The surface this binder covers is one helix and the loop that follows it on a DUF4160 domain-containing protein from Selenomonadaceae. The binder is a 70-residue helical miniprotein. None of these designs has been made or assayed, so all structures and binding effects are predictions.

Target sequence: MPNALIQYMGYLIYFWGGDGSEPVHVHVSKSKQKNATKFWVTSEGIELANDTGSVDKKDMKAILAYLRANRESIIMSWVEFFGKAELKR

Starting binder: EITRKEIIRLLRQLERETKNAKEPAEVVERIYRENGSLSFFPAMFRRLKAMKDGKVAANYVRRIFRRHFQ

Computed backbone of the complex, before any changes:
Amino acid sequence: MPNALIQYMGYLIYFWGGDGSEPVHVHVSKSKQKNATKFWVTSEGIELANDTGSVDKKDMKAILAYLRANRESIIMSWVEFFGKAELKR
Amino acid sequence: EITRKEIIRLLRQLERETKNAKEPAEVVERIYRENGSLSFFPAMFRRLKAMKDGKVAANYVRRIFRRHFQ
């Protein structure tokens, strides 16, 4: 289960080793867990895919900003792990 | 989609062609356009284009390569 980015504000930012058939995305939570809030990496930025509450509401704006600022590092980490990447439109 | 091989080729081409370029911003723009990478790496493109020295640009590309593909 690779970390996609250096942790931020105590949040881990990661993807699962079984996710390689999906478009690029990350899960964000304070500990690695099965039902963490998920974000798609899109051709234009970052899109919230599913909010499970693992990111506190007060932190969401800062988390999105961090993901957007590091979008390309997420893509490169994904490609290094899976060998290829597709972005959700 | 983009593959690992395509990213490595792009990074190596960027490093090779910016290293001694008289006008590195023009080289970066041409390579980015030619490789259809607009939606994957626009921020890297912008940062490289802002680097006025070809050796600085090439070193930045080398650091990205080492960080992700070594």

Each candidate is built on, and compared with, the best design so far, called the template. All mutations are in the binder.

The first candidate changes phenylalanine 69 to tyrosine, in helix 5, where the ring lies against the target's Met76 and Glu80. Predicted binding is much weaker. No reliable bound arrangement emerges; the added hydroxyl may be costly to bury.

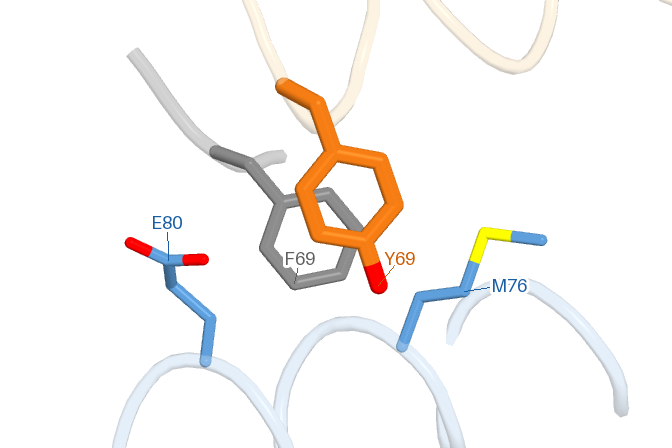
Phenylalanine 69 (gray) to tyrosine (orange), with target Met76 and Glu80 in blue. Dashes in these pictures mark polar contacts in a single prediction; only those that persist from model to model count as bonds in the text.

Next, arginine 4 to proline is paired with isoleucine 64 to leucine. Arg4 touches target Val79 and Gly83, forms a salt bridge with Glu80 and shares a backbone hydrogen bond with Gly83, while Ile64 meets target Met76. The pair gives far weaker predicted binding, and the binder cannot be placed with confidence. Proline lacks a backbone NH and could disrupt the Gly83 bond, but the two effects cannot be separated.

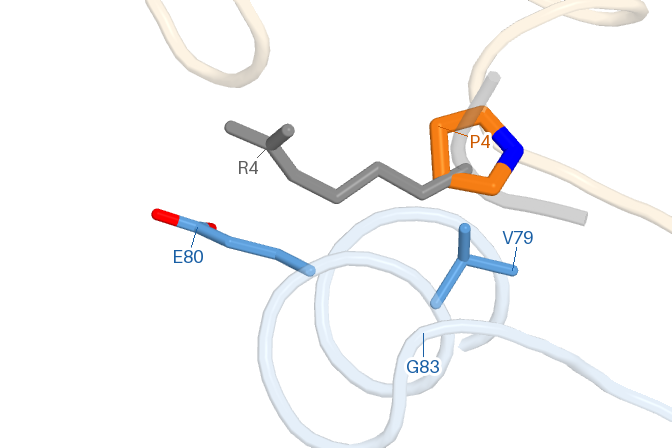
Arginine 4 to proline, beside target Val79, Glu80 and Gly83.

Proline 42 to phenylalanine alters a helix 4 residue that only grazes target Arg71 and Glu72. Binding is predicted to be much weaker, with no dependable model of the complex. Proline's rigid ring may shape the start of this helix.

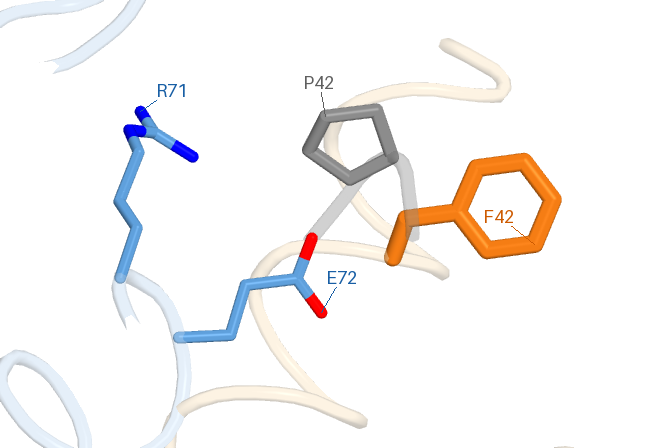
Proline 42 to phenylalanine, laid onto the template's pose near target Arg71 and Glu72.

Arginine 4 to asparagine shortens the helix 1 side chain that reaches target Val79 and Glu80. This candidate has weaker predicted binding. Asn4 retains only the contacts with target Gly83, suggesting that reach matters here.

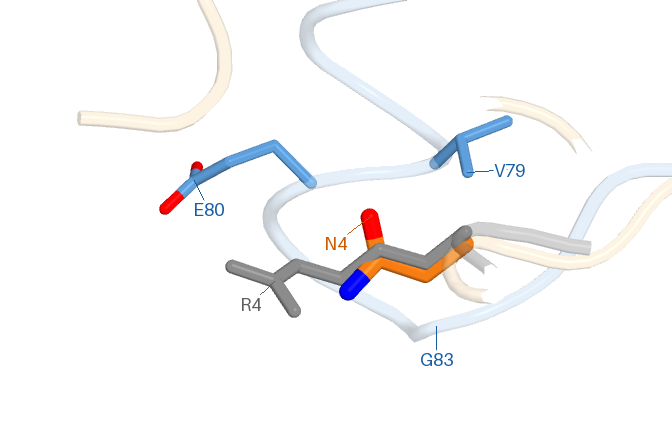
Arginine 4 to asparagine, with target Val79, Glu80 and Gly83.

Another candidate combines glutamate 1 to asparagine with histidine 68 to phenylalanine. The terminal Glu1 rests on target Glu86, and His68, in helix 5, on target Ser73 and Met76. Predicted binding is stronger, and both mutations enter the template. Asn1 only brushes the target's loop, Phe68 keeps the histidine's partners, and binder Arg4 gains packing against target Glu80. A nonpolar ring may suit the methionine better, and removing Glu1 may ease charge repulsion, though this candidate isolates neither.

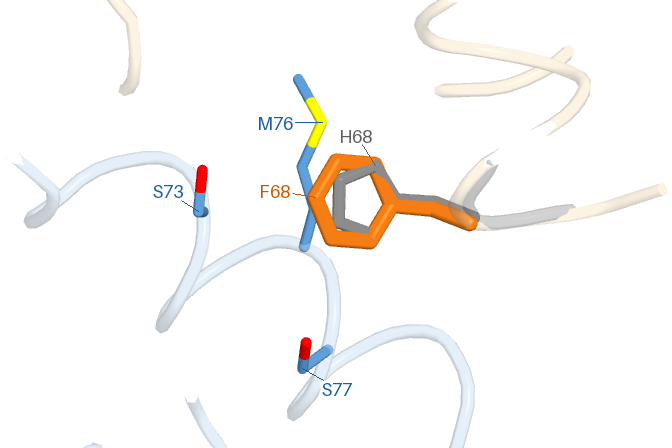
Histidine 68 to phenylalanine, with target Ser73, Met76 and Ser77.

Alanine 43 to glutamine comes with phenylalanine 69 to histidine. The Ala43 backbone, in helix 4, hydrogen-bonds to target Glu72, while Phe69 covers target Met76 and Glu80. The result is far weaker predicted binding. Gln43 keeps its bond and adds packing there, but His69 has no stable contact, and binder Arg4 loses target Val79 and Glu80.

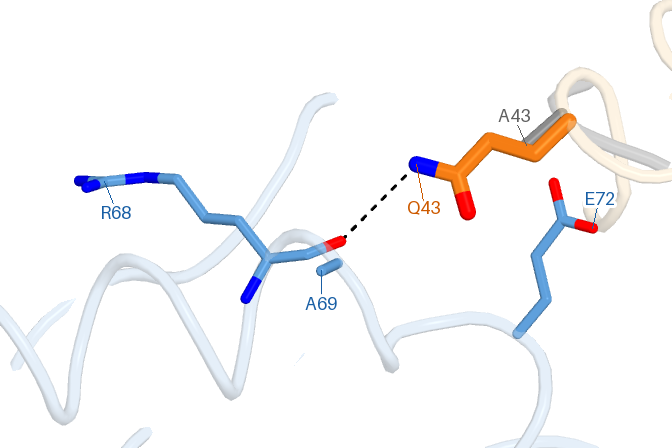
Alanine 43 to glutamine, near the target's Arg68, Ala69 and Glu72.

Phenylalanine 69 to histidine alone replaces that same ring over target Met76 and Glu80. Again, predicted binding is much weaker. His69 disengages and Arg4 loses the same partners, even as binder Phe68 picks up target Val79 and Glu80. Histidine is thus enough to cause a large loss, probably because it is too polar for this spot.

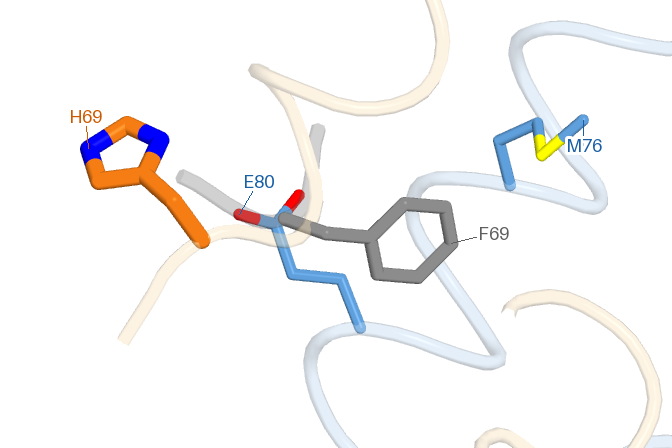
Phenylalanine 69 to histidine, with target Met76 and Glu80.

Arginine 4 to lysine swaps the positive side chain lying along target Val79, Glu80 and Gly83. Predicted binding comes out stronger, so Lys4 joins the template. It keeps the packing on Val79 and Gly83 and the backbone bond, but loses Glu80, salt bridge included. These contacts do not explain the gain.

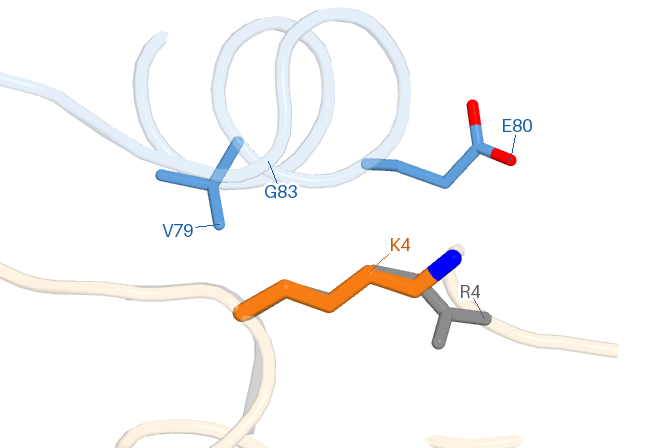
Arginine 4 to lysine, alongside target Val79, Glu80 and Gly83.

Lysine 4 to tyrosine puts a ring where the lysine meets target Val79 and Gly83. Much weaker binding is predicted, with no trustworthy placement of the binder. A slender, flexible chain probably fits the end of the target helix better than a bulky ring.

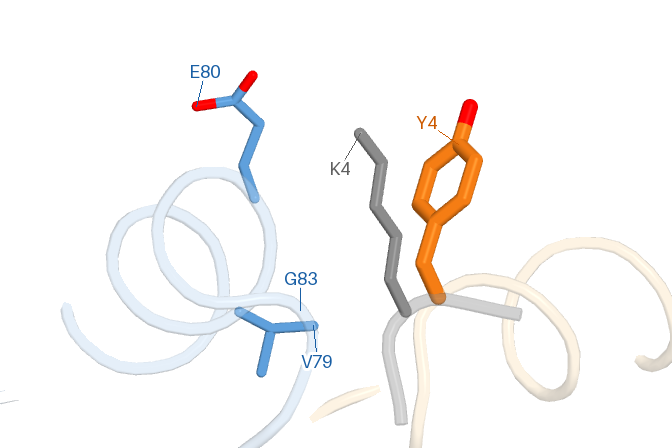
Lysine 4 to tyrosine, superposed on the template's pose by target Val79, Glu80 and Gly83.

Phenylalanine 69 to tyrosine returns on the current template, where the ring still contacts target Met76 and Glu80. Predicted binding is far weaker. Tyr69 keeps both contacts and even hydrogen-bonds to the Met76 backbone. Perhaps that bond does not repay the cost of stripping water from the hydroxyl.

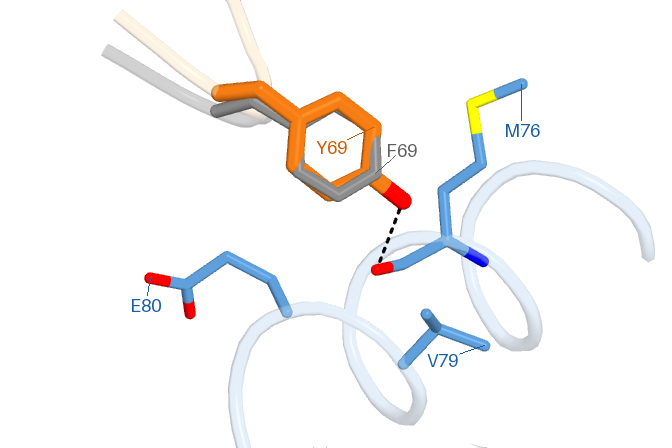
Phenylalanine 69 to tyrosine, with target Met76, Val79 and Glu80.

Serine 39 to threonine is combined with phenylalanine 68 to lysine. Ser39, in helix 3, has no lasting target contact in this template, whereas Phe68 sits on target Ser73 and Met76. Together they make predicted binding weaker. Thr39 skims target Arg71, and Lys68 keeps the ring's partners while hydrogen-bonding to target Ser73 and Ser77. However, binder Phe69 loses target Met76, which binder Met44 now touches. The new polar bonds may not make up for lost aromatic packing, although either mutation could contribute.

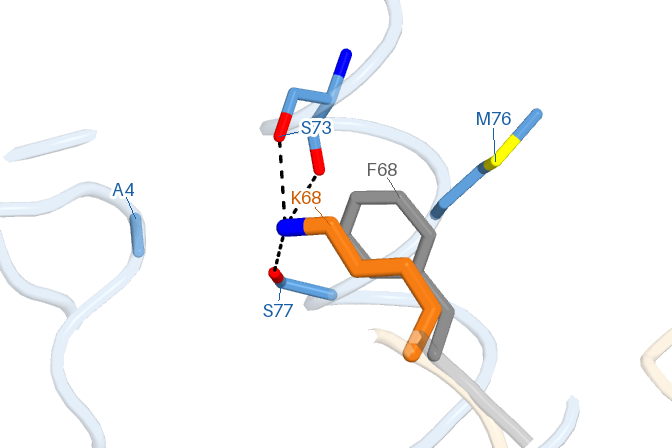
Phenylalanine 68 to lysine, with the target's Ala4, Ser73, Met76 and Ser77.

Phenylalanine 69 to aspartate exchanges the ring on target Met76 and Glu80 for a short acid. The computed binding is much weaker. Asp69 holds no contact and binder Phe68 loses target Ser73, though binder Arg67 gains a hydrogen bond to target Ser77. Lost nonpolar surface and repulsion from Glu80 are likely causes.

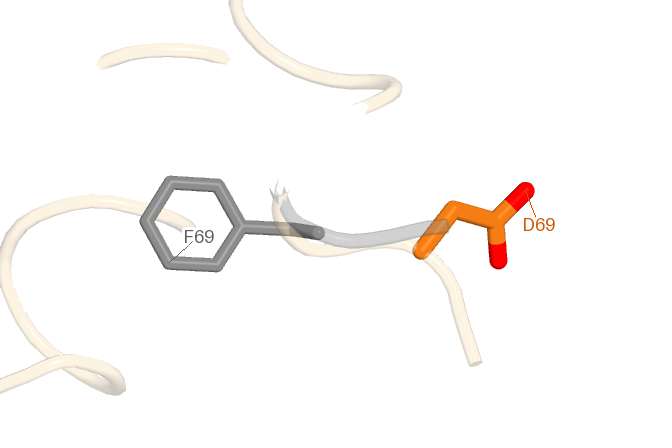
Phenylalanine 69 to aspartate, with the template laid onto the new pose.

Phenylalanine 40 to alanine trims a helix 3 residue that leans on target Leu87 and bonds through its backbone to target Arg71. Here predicted binding is stronger, and Ala40 is carried forward. The backbone bond survives, binder Ile2 replaces Ile7 against target Val79, and binder Lys4 gains packing on target Glu80. Removing the ring may let the binder settle more comfortably.

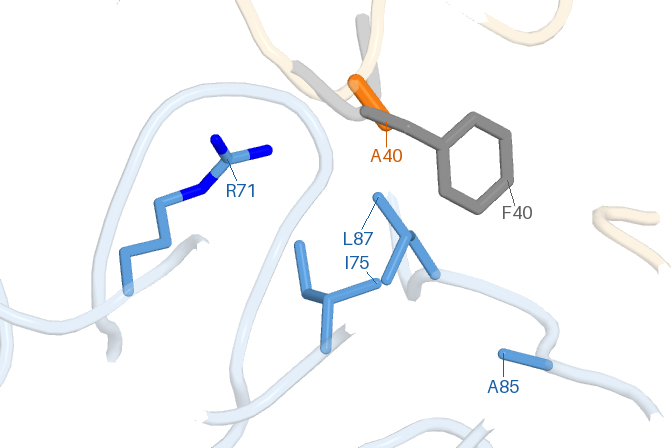
Phenylalanine 40 to alanine, with target Arg71, Ile75, Ala85 and Leu87.

Phenylalanine 41 to leucine changes the adjacent loop residue, which spans target Glu72, Ile75 and Met76. Weaker predicted binding follows. Leu41 misses Ile75, and binder Ile7 loses the contact it has with target Met76 in the template. Leucine seems too small to fill the ring's place.

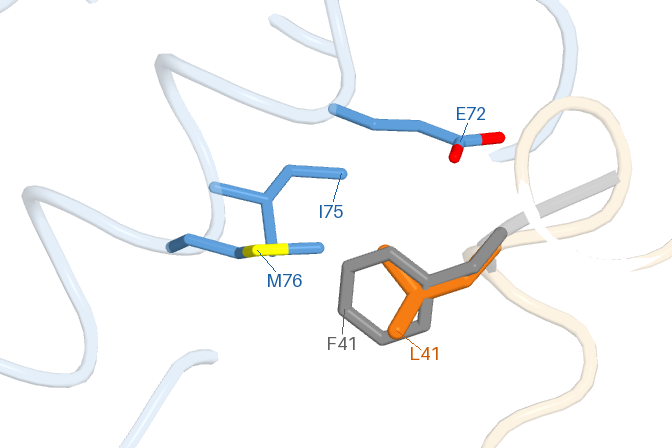
Phenylalanine 41 to leucine, with target Glu72, Ile75 and Met76.

Phenylalanine 41 to leucine is then paired with alanine 43 to leucine, altering both that ring and a residue whose backbone bonds to target Glu72. Predicted binding becomes far weaker. Leu41 has no stable partner, Leu43 merely brushes target Glu80, and binder Ile2, Lys4 and Ile7 each lose a contact. Since Leu41 alone costs less, bulk at position 43 probably adds to the disruption.

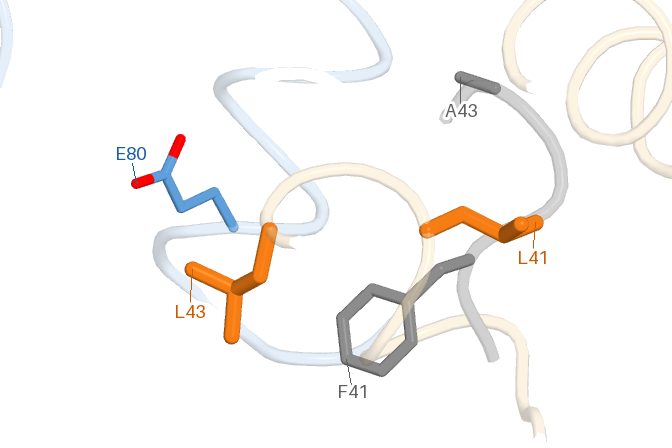
Phenylalanine 41 and alanine 43 to leucine near target Glu80, with the template laid onto the new pose.

Phenylalanine 68 to histidine restores the starting residue over target Ser73 and Met76. The reversal leaves predicted binding much weaker, without a reliable bound structure. This supports a preference for a nonpolar ring here, independent of the mutation at position 1.

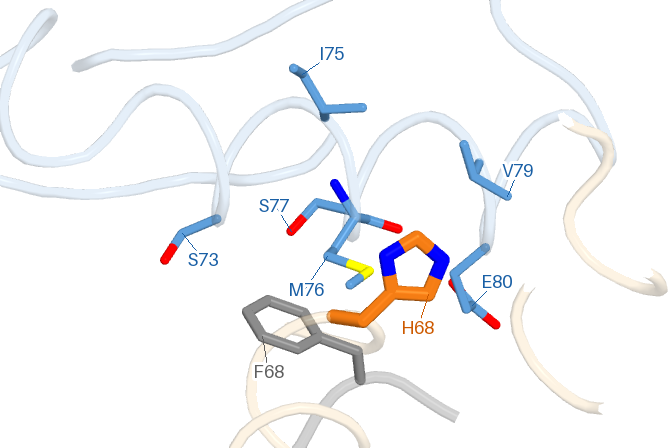
Phenylalanine 68 to histidine, laid onto the template's pose near target Ser73, Met76, Ser77 and their neighbors.

Methionine 44 to valine affects a helix 4 residue whose backbone hydrogen-bonds to target Glu72. Binding is expected to be far weaker. Val44 touches Glu72 but loses the bond, and binder Ile2 and Ile7 come off target Val79 and Met76, respectively. Valine branches close to the backbone and may distort this turn of helix.

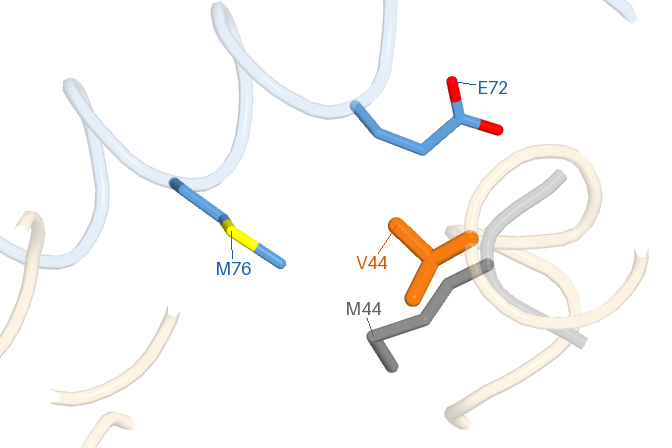
Methionine 44 to valine, with target Glu72 and Met76.

Proline 42 to isoleucine replaces the residue in glancing contact with target Arg71 and Glu72. The prediction is for much weaker binding. The binder shifts, Ile42 finds no steady partner, and its Ile2, Lys4 and Ile7 all lose packing. As with phenylalanine here, losing proline's backbone constraint is a plausible cause.

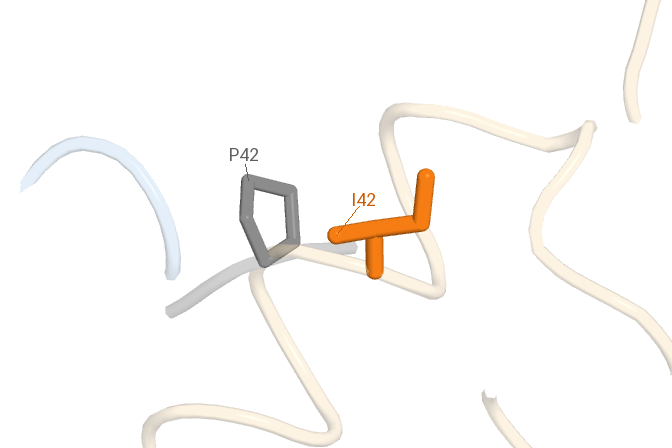
Proline 42 to isoleucine, with the template superposed on the new pose.

The best design overall carries Asn1, Lys4, Ala40 and Phe68, and its predicted binding is far stronger than that of the starting binder, with a confidently modelled interface.

Final binder: NITKKEIIRLLRQLERETKNAKEPAEVVERIYRENGSLSAFPAMFRRLKAMKDGKVAANYVRRIFRRFFQ

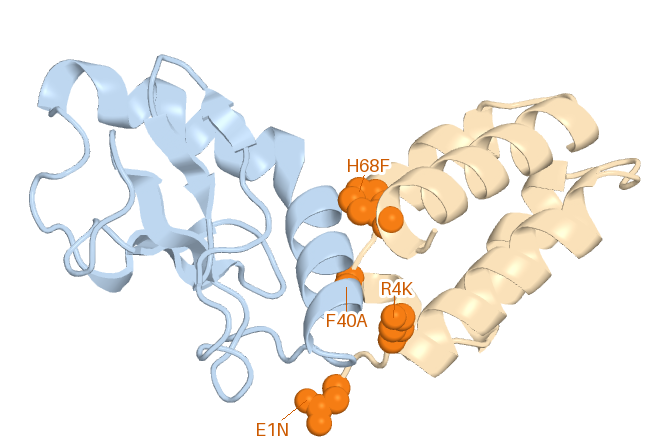
The final complex, with the target in pale blue, the binder in pale orange and side chains that differ from the start as orange spheres.

For this target, the predictions favor nonpolar rings around its Met76, supplied by binder Phe41, Phe68 and Phe69, with Ile7 alongside. They disfavor leucine at 41, histidine and possibly lysine at 68, and tyrosine, histidine or aspartate at 69.

Backbone hydrogen bonds flank that patch. On one side, binder Ala40 bonds to target Arg71, and binder Ala43 and Met44 to target Glu72. The predictions prefer a small residue at 40 and probably 43, proline at 42, and methionine over valine at 44. On the other side, binder Ile2 and Lys4 pair with the backbone of target Ala85 and Gly83, respectively, and both lie against target Val79. Position 4 does best with a long, flexible, positive side chain, lysine ahead of arginine, so short or aromatic replacements are the ones to avoid.